# A nanobody against a bacterial GIY-YIG domain-containing protein

Target sequence: MHYVYVLRSLKTGRYYIGSTEDLTKRLERHNSGKNKSTKIGIPWVLAYKENFPTEQDAYRREMQIKRFKGGAAFKELLK

Starting nanobody, numbered sequentially along the chain: DVQLQASGGGSVQAGGSLRLSCVASQNINKFYHSGWYRQVPGSQRERVALIISSRPFYAGSVEGRFTISRDNAKNSIYLQMNNLKPEDSAVYYCRAQDGSAYWGQGTQVTVSS

In silico complex, binder last:
Amino acid sequence: MHYVYVLRSLKTGRYYIGSTEDLTKRLERHNSGKNKSTKIGIPWVLAYKENFPTEQDAYRREMQIKRFKGGAAFKELLK
Amino acid sequence: DVQLQASGGGSVQAGGSLRLSCVASQNINKFYHSGWYRQVPGSQRERVALIISSRPFYAGSVEGRFTISRDNAKNSIYLQMNNLKPEDSAVYYCRAQDGSAYWGQGTQVTVSS
């Protein structure tokens, strides 16, 4: 099972979009400071997740969500 | 569906302690994060303490005084509140999230000077 996820920083209010096979482990990695790009925004909470059967489908969806660039489609996704 | 039941509120004098409990109707280890929020009338709910995976995070106003913990065997999340102040008076809510967010009923905490 593969996941696309959106995190929200409780520190900065910014969002982070990614994909993983293990969402629990990935969330721990972000909040332990092991990811340089998300370290400044700790703590991160899960705002959205979506399941996919393949890594390729999850990656395509991740790229699609990133193309929303925080616009209306992105805000609708998080409702 | 997941139901959360919060309890342990009450009235205490400033400097006192209370322990809140929140019991989940499902196994709490399925949640990506869980914790406690509080609300005074006329204000939005504010975050007090969270457990995200296995790590606790606290609002600055309660750090050093409050301790969040989890007991998976009892499907329970606890908030130990020490050195309580009048500004800690609020309705306290537990919350858990597995992608969808679930809220408990509130439990009133009242701290008098």

All structures and binding outcomes here are computed predictions, and none has been tested by experiment.

## The CDR loops and the target's helix and strands

Q: The starting nanobody is the first template. Its I52 contacts target L27 and V45, S53 meets E28, F57 lies against N31, I42 and P43, and Q97 hydrogen-bonds to the L46 backbone. What follows from I to L at position 52, S to G at 53, F to Y at 57 and Q to R at 97?

A: The variant is predicted to impair binding and is dropped. It has no reliable pose, so no mutation can be singled out.

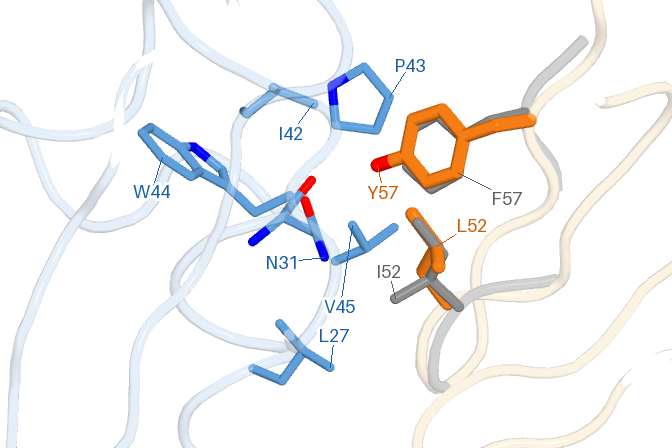
I to L at 52 and F to Y at 57 near target L27, V45, I42 and P43, with old side chains gray, new ones orange and target residues blue. Dashes in these pictures mark polar contacts in a single prediction; the text counts only contacts that most of the models share.

Q: Binder R55 rests against target N31 and S32. How does R to E at position 55 fare?

A: It is a predicted loss, and the template stays. The new contacts are uncertain, but glutamate may be repelled by nearby target E28.

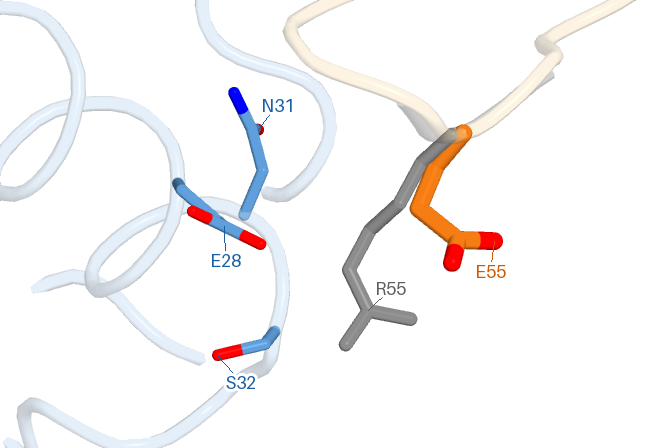
R to E at 55, with target E28, N31 and S32.

Q: Binder H33 contacts target V45 and L46 and hydrogen-bonds to the L46 backbone. What if H to N at position 33 joins R to T at 55, beside target N31 and S32?

A: The modelled interaction gets weaker, so the pair is set aside. Both side chains shrink, but without a dependable structure the cause is unclear.

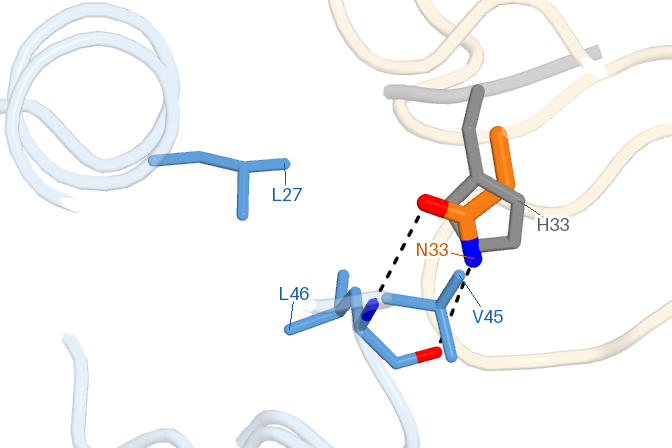
H to N at 33, with target L27, V45 and L46.

Q: Binder Y32 lies against target L23, T24, L46 and K49. What comes of Y to W at position 32, along with I to V at 52, R to W at 55 and F to V at 57, which face the target's helix and residues 42 to 45?

A: This is predicted to be deleterious and is not kept. Reshaping so many contacting side chains may spoil the fit, though no firm pose shows how.

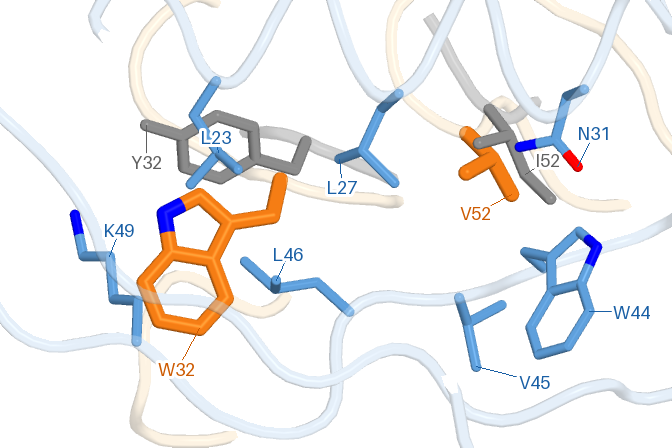
Y to W at 32 and I to V at 52, with target L23, L27, V45, L46 and K49.

## Around target T24 and E28

Q: Binder S53 contacts target E28, which S54 only grazes. What is the effect of S to A at position 53 with S to Y at 54?

A: The pair is predicted to improve binding and becomes the template. A53 and Y54 each lie against both T24 and E28. The tyrosine ring plausibly covers helix surface that serine could not reach, although the two mutations share the credit.

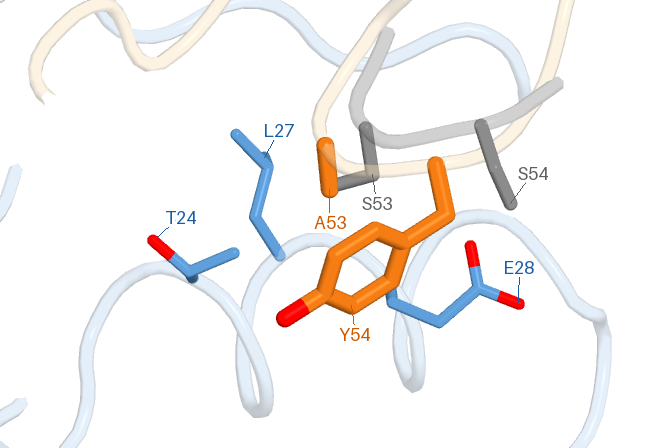
S to A at 53 and S to Y at 54, with target T24, L27 and E28.

Q: In this template, binder R55 forms a salt bridge with target E28, while Y32 still covers L23, T24, L46 and K49. What about Y to E at position 32 with R to S at 55?

A: A large predicted loss leaves the template unchanged. The variant cannot be placed reliably. Swapping a ring for a charge beside the target's leucines is probably costly, and serine cannot form the salt bridge.

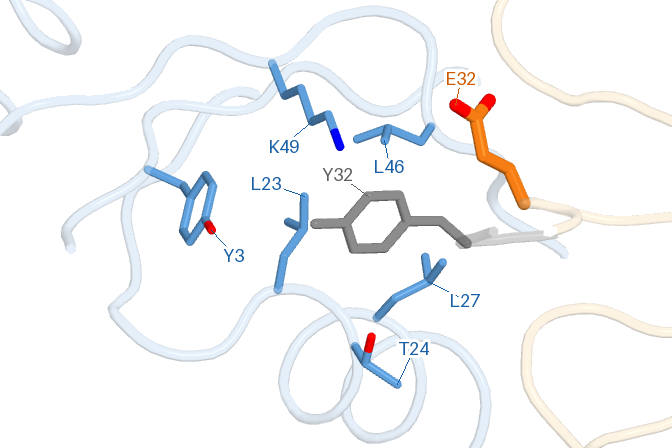
Y to E at 32, with target L23, T24, L46 and K49.

Q: What does R to T at position 55 do alone, replacing the arginine that meets target E28, N31 and S32?

A: It is predicted to impair binding and is not adopted. The pose is unresolved, but this template may have nothing to offset the lost salt bridge.

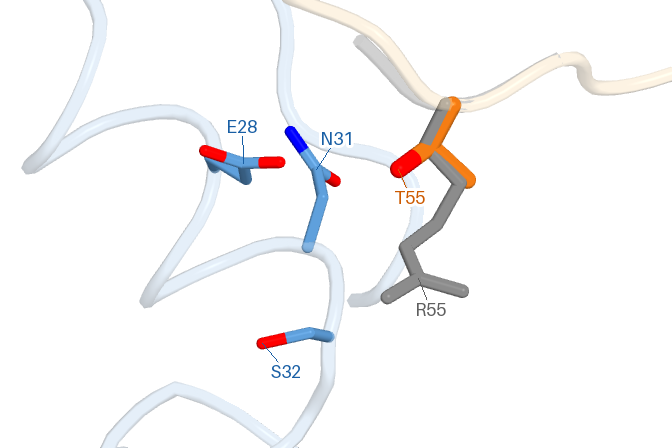
R to T at 55, with target E28, N31 and S32.

Q: Binder Y32 and I52 touch target leucines, L50 brushes L10 and V45, and A53 meets T24 and E28. How does a variant fare with Y to S at position 32, L to A at 50, I to D at 52 and A to D at 53?

A: The modelled interaction gets much weaker, and the variant is discarded. No trustworthy pose emerges. Plausibly it removes too much nonpolar surface while putting acids near target L27 and E28.

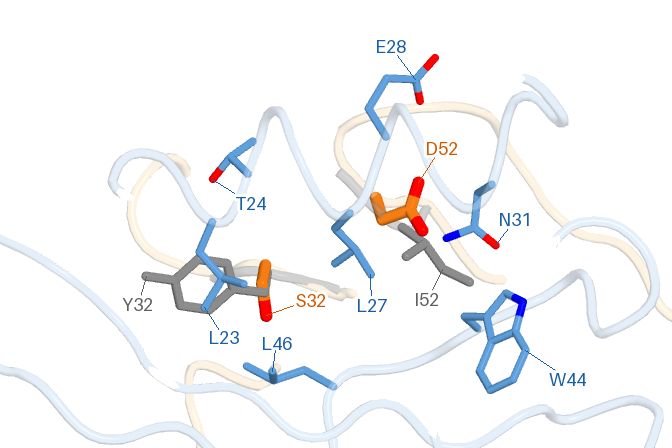
Y to S at 32 and I to D at 52, overlaid on the template's pose, with target L23, L27, E28 and L46.

## The aromatic contacts and nearby positions

Q: Binder Y54 covers target T24 and E28, F57 covers N31, I42 and P43, Q97 bonds to the L46 backbone, and D98 grazes K49. What results from Y to M at position 54, F to L at 57, Q to S at 97 and D to T at 98?

A: The set is predicted to be strongly deleterious and is rejected. Losing two rings could explain this, but the new contacts are unknown.

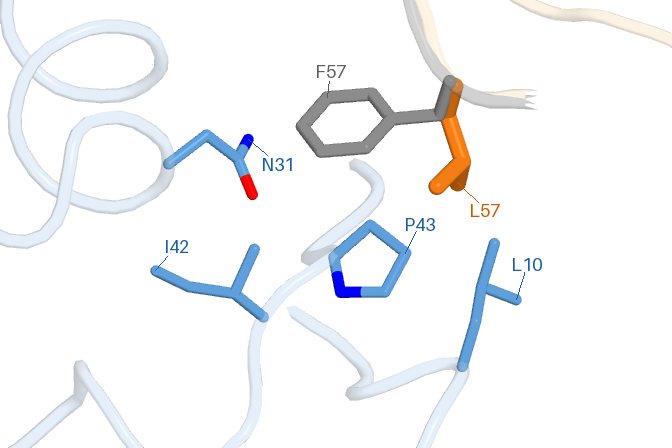
F to L at 57, overlaid on the template's pose, with target N31, I42 and P43.

Q: Binder S34 has no consistent contact with the target. Does S to M at position 34 matter?

A: Here it is a predicted loss, so the template keeps serine. The pose becomes uncertain, and contacts offer no explanation.

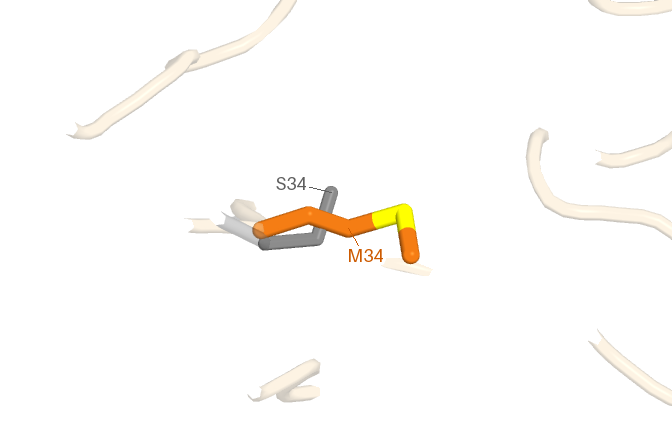
S to M at 34, with no target residue close enough to draw.

Q: Binder Y32, I52 and F57 all rest on partly nonpolar target patches, and G99 skims L46 and K49. What follows from Y to N at position 32, I to F at 52, F to Y at 57 and G to D at 99?

A: The variant is predicted to impair binding severely and is dropped. Its placement is unclear. Asparagine may cover too little, and phenylalanine may crowd target L27 and V45.

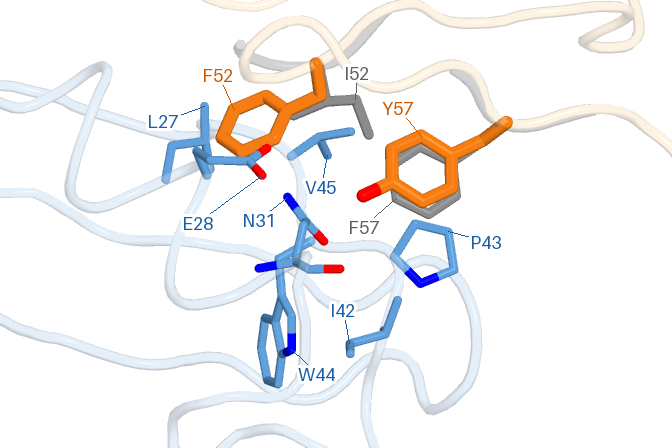
I to F at 52 and F to Y at 57, overlaid on the template's pose, with target L27, I42, P43 and V45.

Q: Binder K30 has no lasting target contact, whereas I52 meets L27 and V45. What about K to G at position 30 with I to V at 52?

A: The modelled interaction weakens, and the template stands. Glycine might loosen CDR1, but no settled pose separates its effect from valine's.

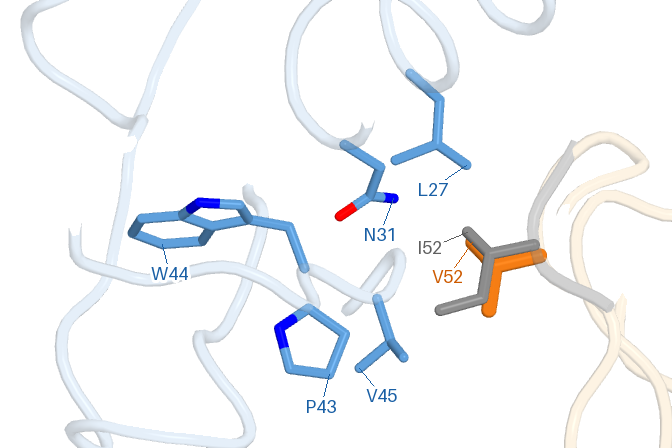
I to V at 52, with target L27, N31 and V45.

Q: Binder Y32, Y54 and F57 lay rings on the target, and Q97 bonds to its L46 backbone. What happens with Y to D at position 32, Y to N at 54, F to Q at 57 and Q to W at 97?

A: This is predicted to be deleterious and goes no further. The structure is uncertain, but smaller polar groups probably cannot replace the rings' broad contact.

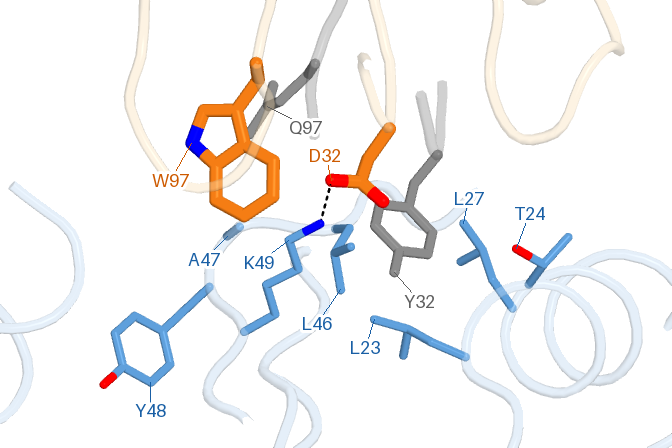
Y to D at 32 and Q to W at 97, with target L23, L46, Y48 and K49.

## Around target V45, L46 and N31

Q: Binder L50 and I52 border target V45, Q97 bonds to the L46 backbone, and G99 grazes L46 and K49. How do L to V at position 50, I to V at 52, Q to R at 97 and G to R at 99 fare together?

A: They bring a large predicted loss and are not retained. No dependable pose is found. The arginines may be repelled by target K49.

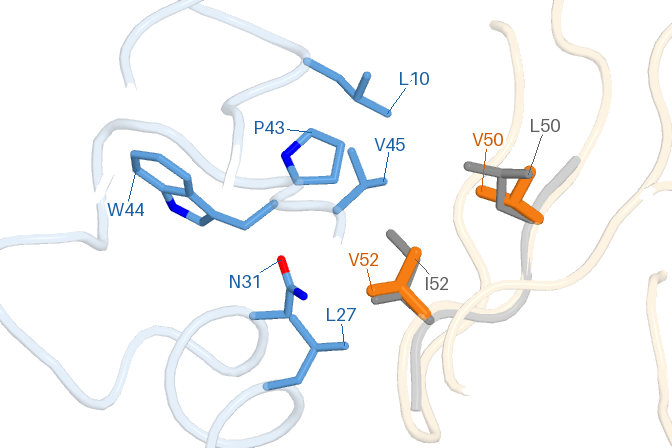
I to V at 52 and L to V at 50, overlaid on the template's pose, with target L10, L27 and V45.

Q: Binder S34 has no steady partner, while R55 meets target E28, N31 and S32. What if S to M at position 34 is combined with R to T at 55?

A: The modelled interaction gets far weaker, so the template holds. Each was unfavorable alone on this template, and their costs may add, though the new contacts are unresolved.

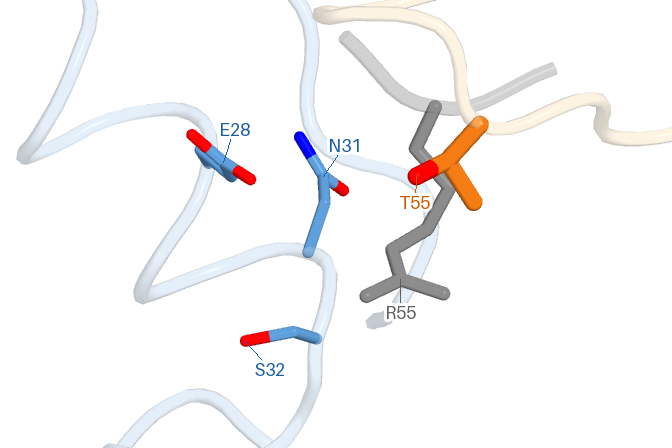
R to T at 55, with target E28, N31 and S32.

Q: Binder N29 makes no regular target contact, H33 meets V45 and L46, I52 meets L27 and V45, and R55 pairs with E28. What comes of N to S at position 29, H to N at 33, I to V at 52 and R to T at 55?

A: The variant is predicted to improve binding greatly and becomes the template. S29 has no steady contact either. N33 and V52 keep their predecessors' partners, including the hydrogen bond from 33 to the L46 backbone, while T55 retains only N31.

Elsewhere, binder Y32 gains target L27, L50 settles against V45, and D98 forms a salt bridge with K49. Binder R47 loses L10, A53 eases off E28, and Q97 loses its hydrogen bond. Smaller side chains may together let the nanobody reseat itself. The mutations at 33, 52 and 55 all appeared in earlier predicted losses, and the one at 29 is never isolated, so the credit belongs to the combination.

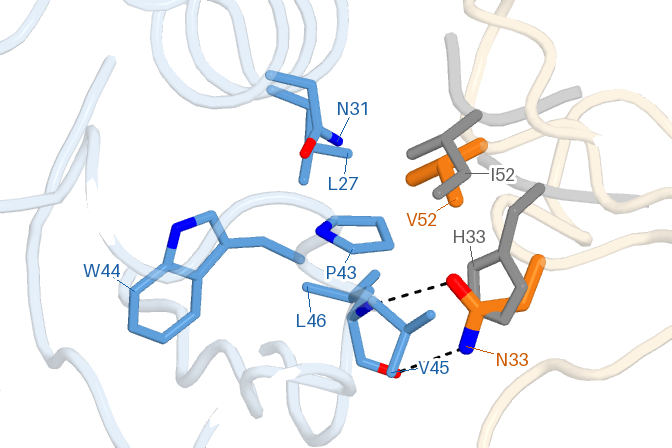
I to V at 52 and H to N at 33, with target L27, V45 and L46.

Q: Binder Y32 now touches target L23, T24, L27, L46 and K49, L50 touches V45, Y54 touches T24 and E28, and T55 touches N31. What about Y to A at position 32, L to K at 50, Y to E at 54 and T to G at 55?

A: These are predicted to be highly deleterious and are discarded. Although the pose is uncertain, removing two rings and placing charges beside target V45 and E28 are likely causes.

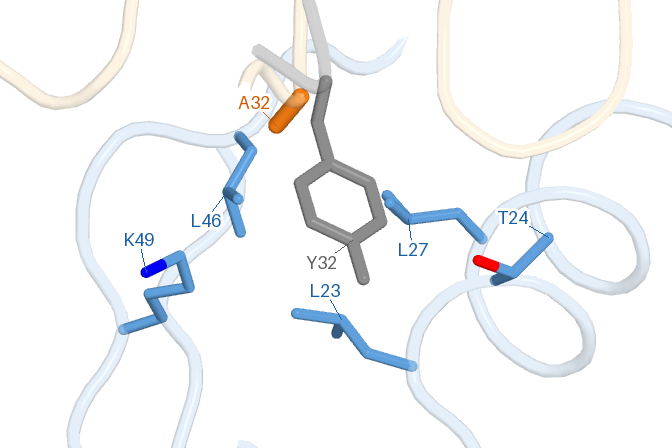
Y to A at 32, overlaid on the template's pose, with target L23, T24, L27, L46 and K49.

Q: Binder N33 contacts target V45 and bonds to the L46 backbone, while A53 lightly touches T24, L27 and E28. What follows from N to E at position 33 with A to S at 53?

A: The result is a large predicted loss, and the template is retained. No firm pose is available. Unlike histidine or asparagine, charged glutamate has no side-chain hydrogen to donate, which may matter beside the target strand.

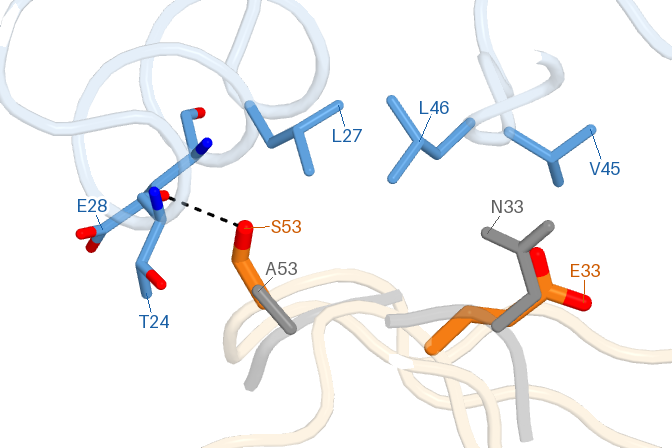
A to S at 53 and N to E at 33, with target T24, E28, V45 and L46.

Q: Binder S34 still lacks a steady target contact. How does S to M at position 34 fare on the current template?

A: It is predicted to be beneficial and is carried forward. M34 has no steady contact either, so any effect is probably indirect, perhaps through packing within the nanobody. The same mutation was a predicted loss earlier, so its value appears to depend on the surrounding sequence.

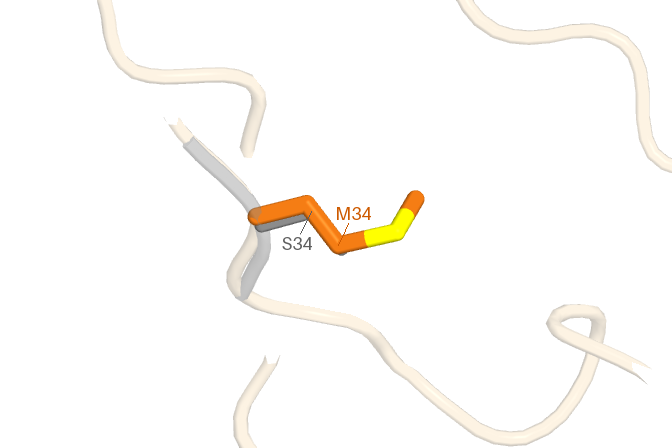
S to M at 34, with no target residue near enough to show.

## The whole interface

That variant is the best overall, with a confidently modelled interface and a large predicted gain over the start. It carries S29, N33, M34, V52, A53, Y54 and T55.

Final sequence: DVQLQASGGGSVQAGGSLRLSCVASQNISKFYNMGWYRQVPGSQRERVALIVAYTPFYAGSVEGRFTISRDNAKNSIYLQMNNLKPEDSAVYYCRAQDGSAYWGQGTQVTVSS

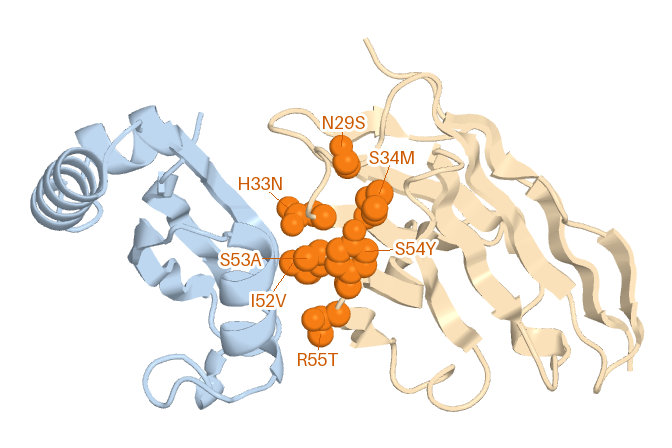
The final complex, with the target pale blue, the binder pale orange and side chains that differ from the start as orange spheres.

The predictions favor covering the target's helix from L23 to N31, its strand residues V45, L46 and K49, and its loop residues I42 and P43. They favor rings at three binder positions: Y32 across L23, T24, L27, L46 and K49, Y54 on T24 and E28, and F57 on N31, I42 and P43. None of these was mutated alone, so their individual importance is inferred.

Binder position 33 suits an uncharged polar residue that can hydrogen-bond to the L46 backbone, and 52 suits a branched nonpolar one against L27 and V45. Compact N33, V52 and T55, the last against N31, are favored as a set with S29, and M34 only once that set is present. Outside it, arginine is preferred at 55.

The predictions weigh against stripping away the rings, placing acids near target E28 or the leucine-rich patch, and, less certainly, adding arginines near K49.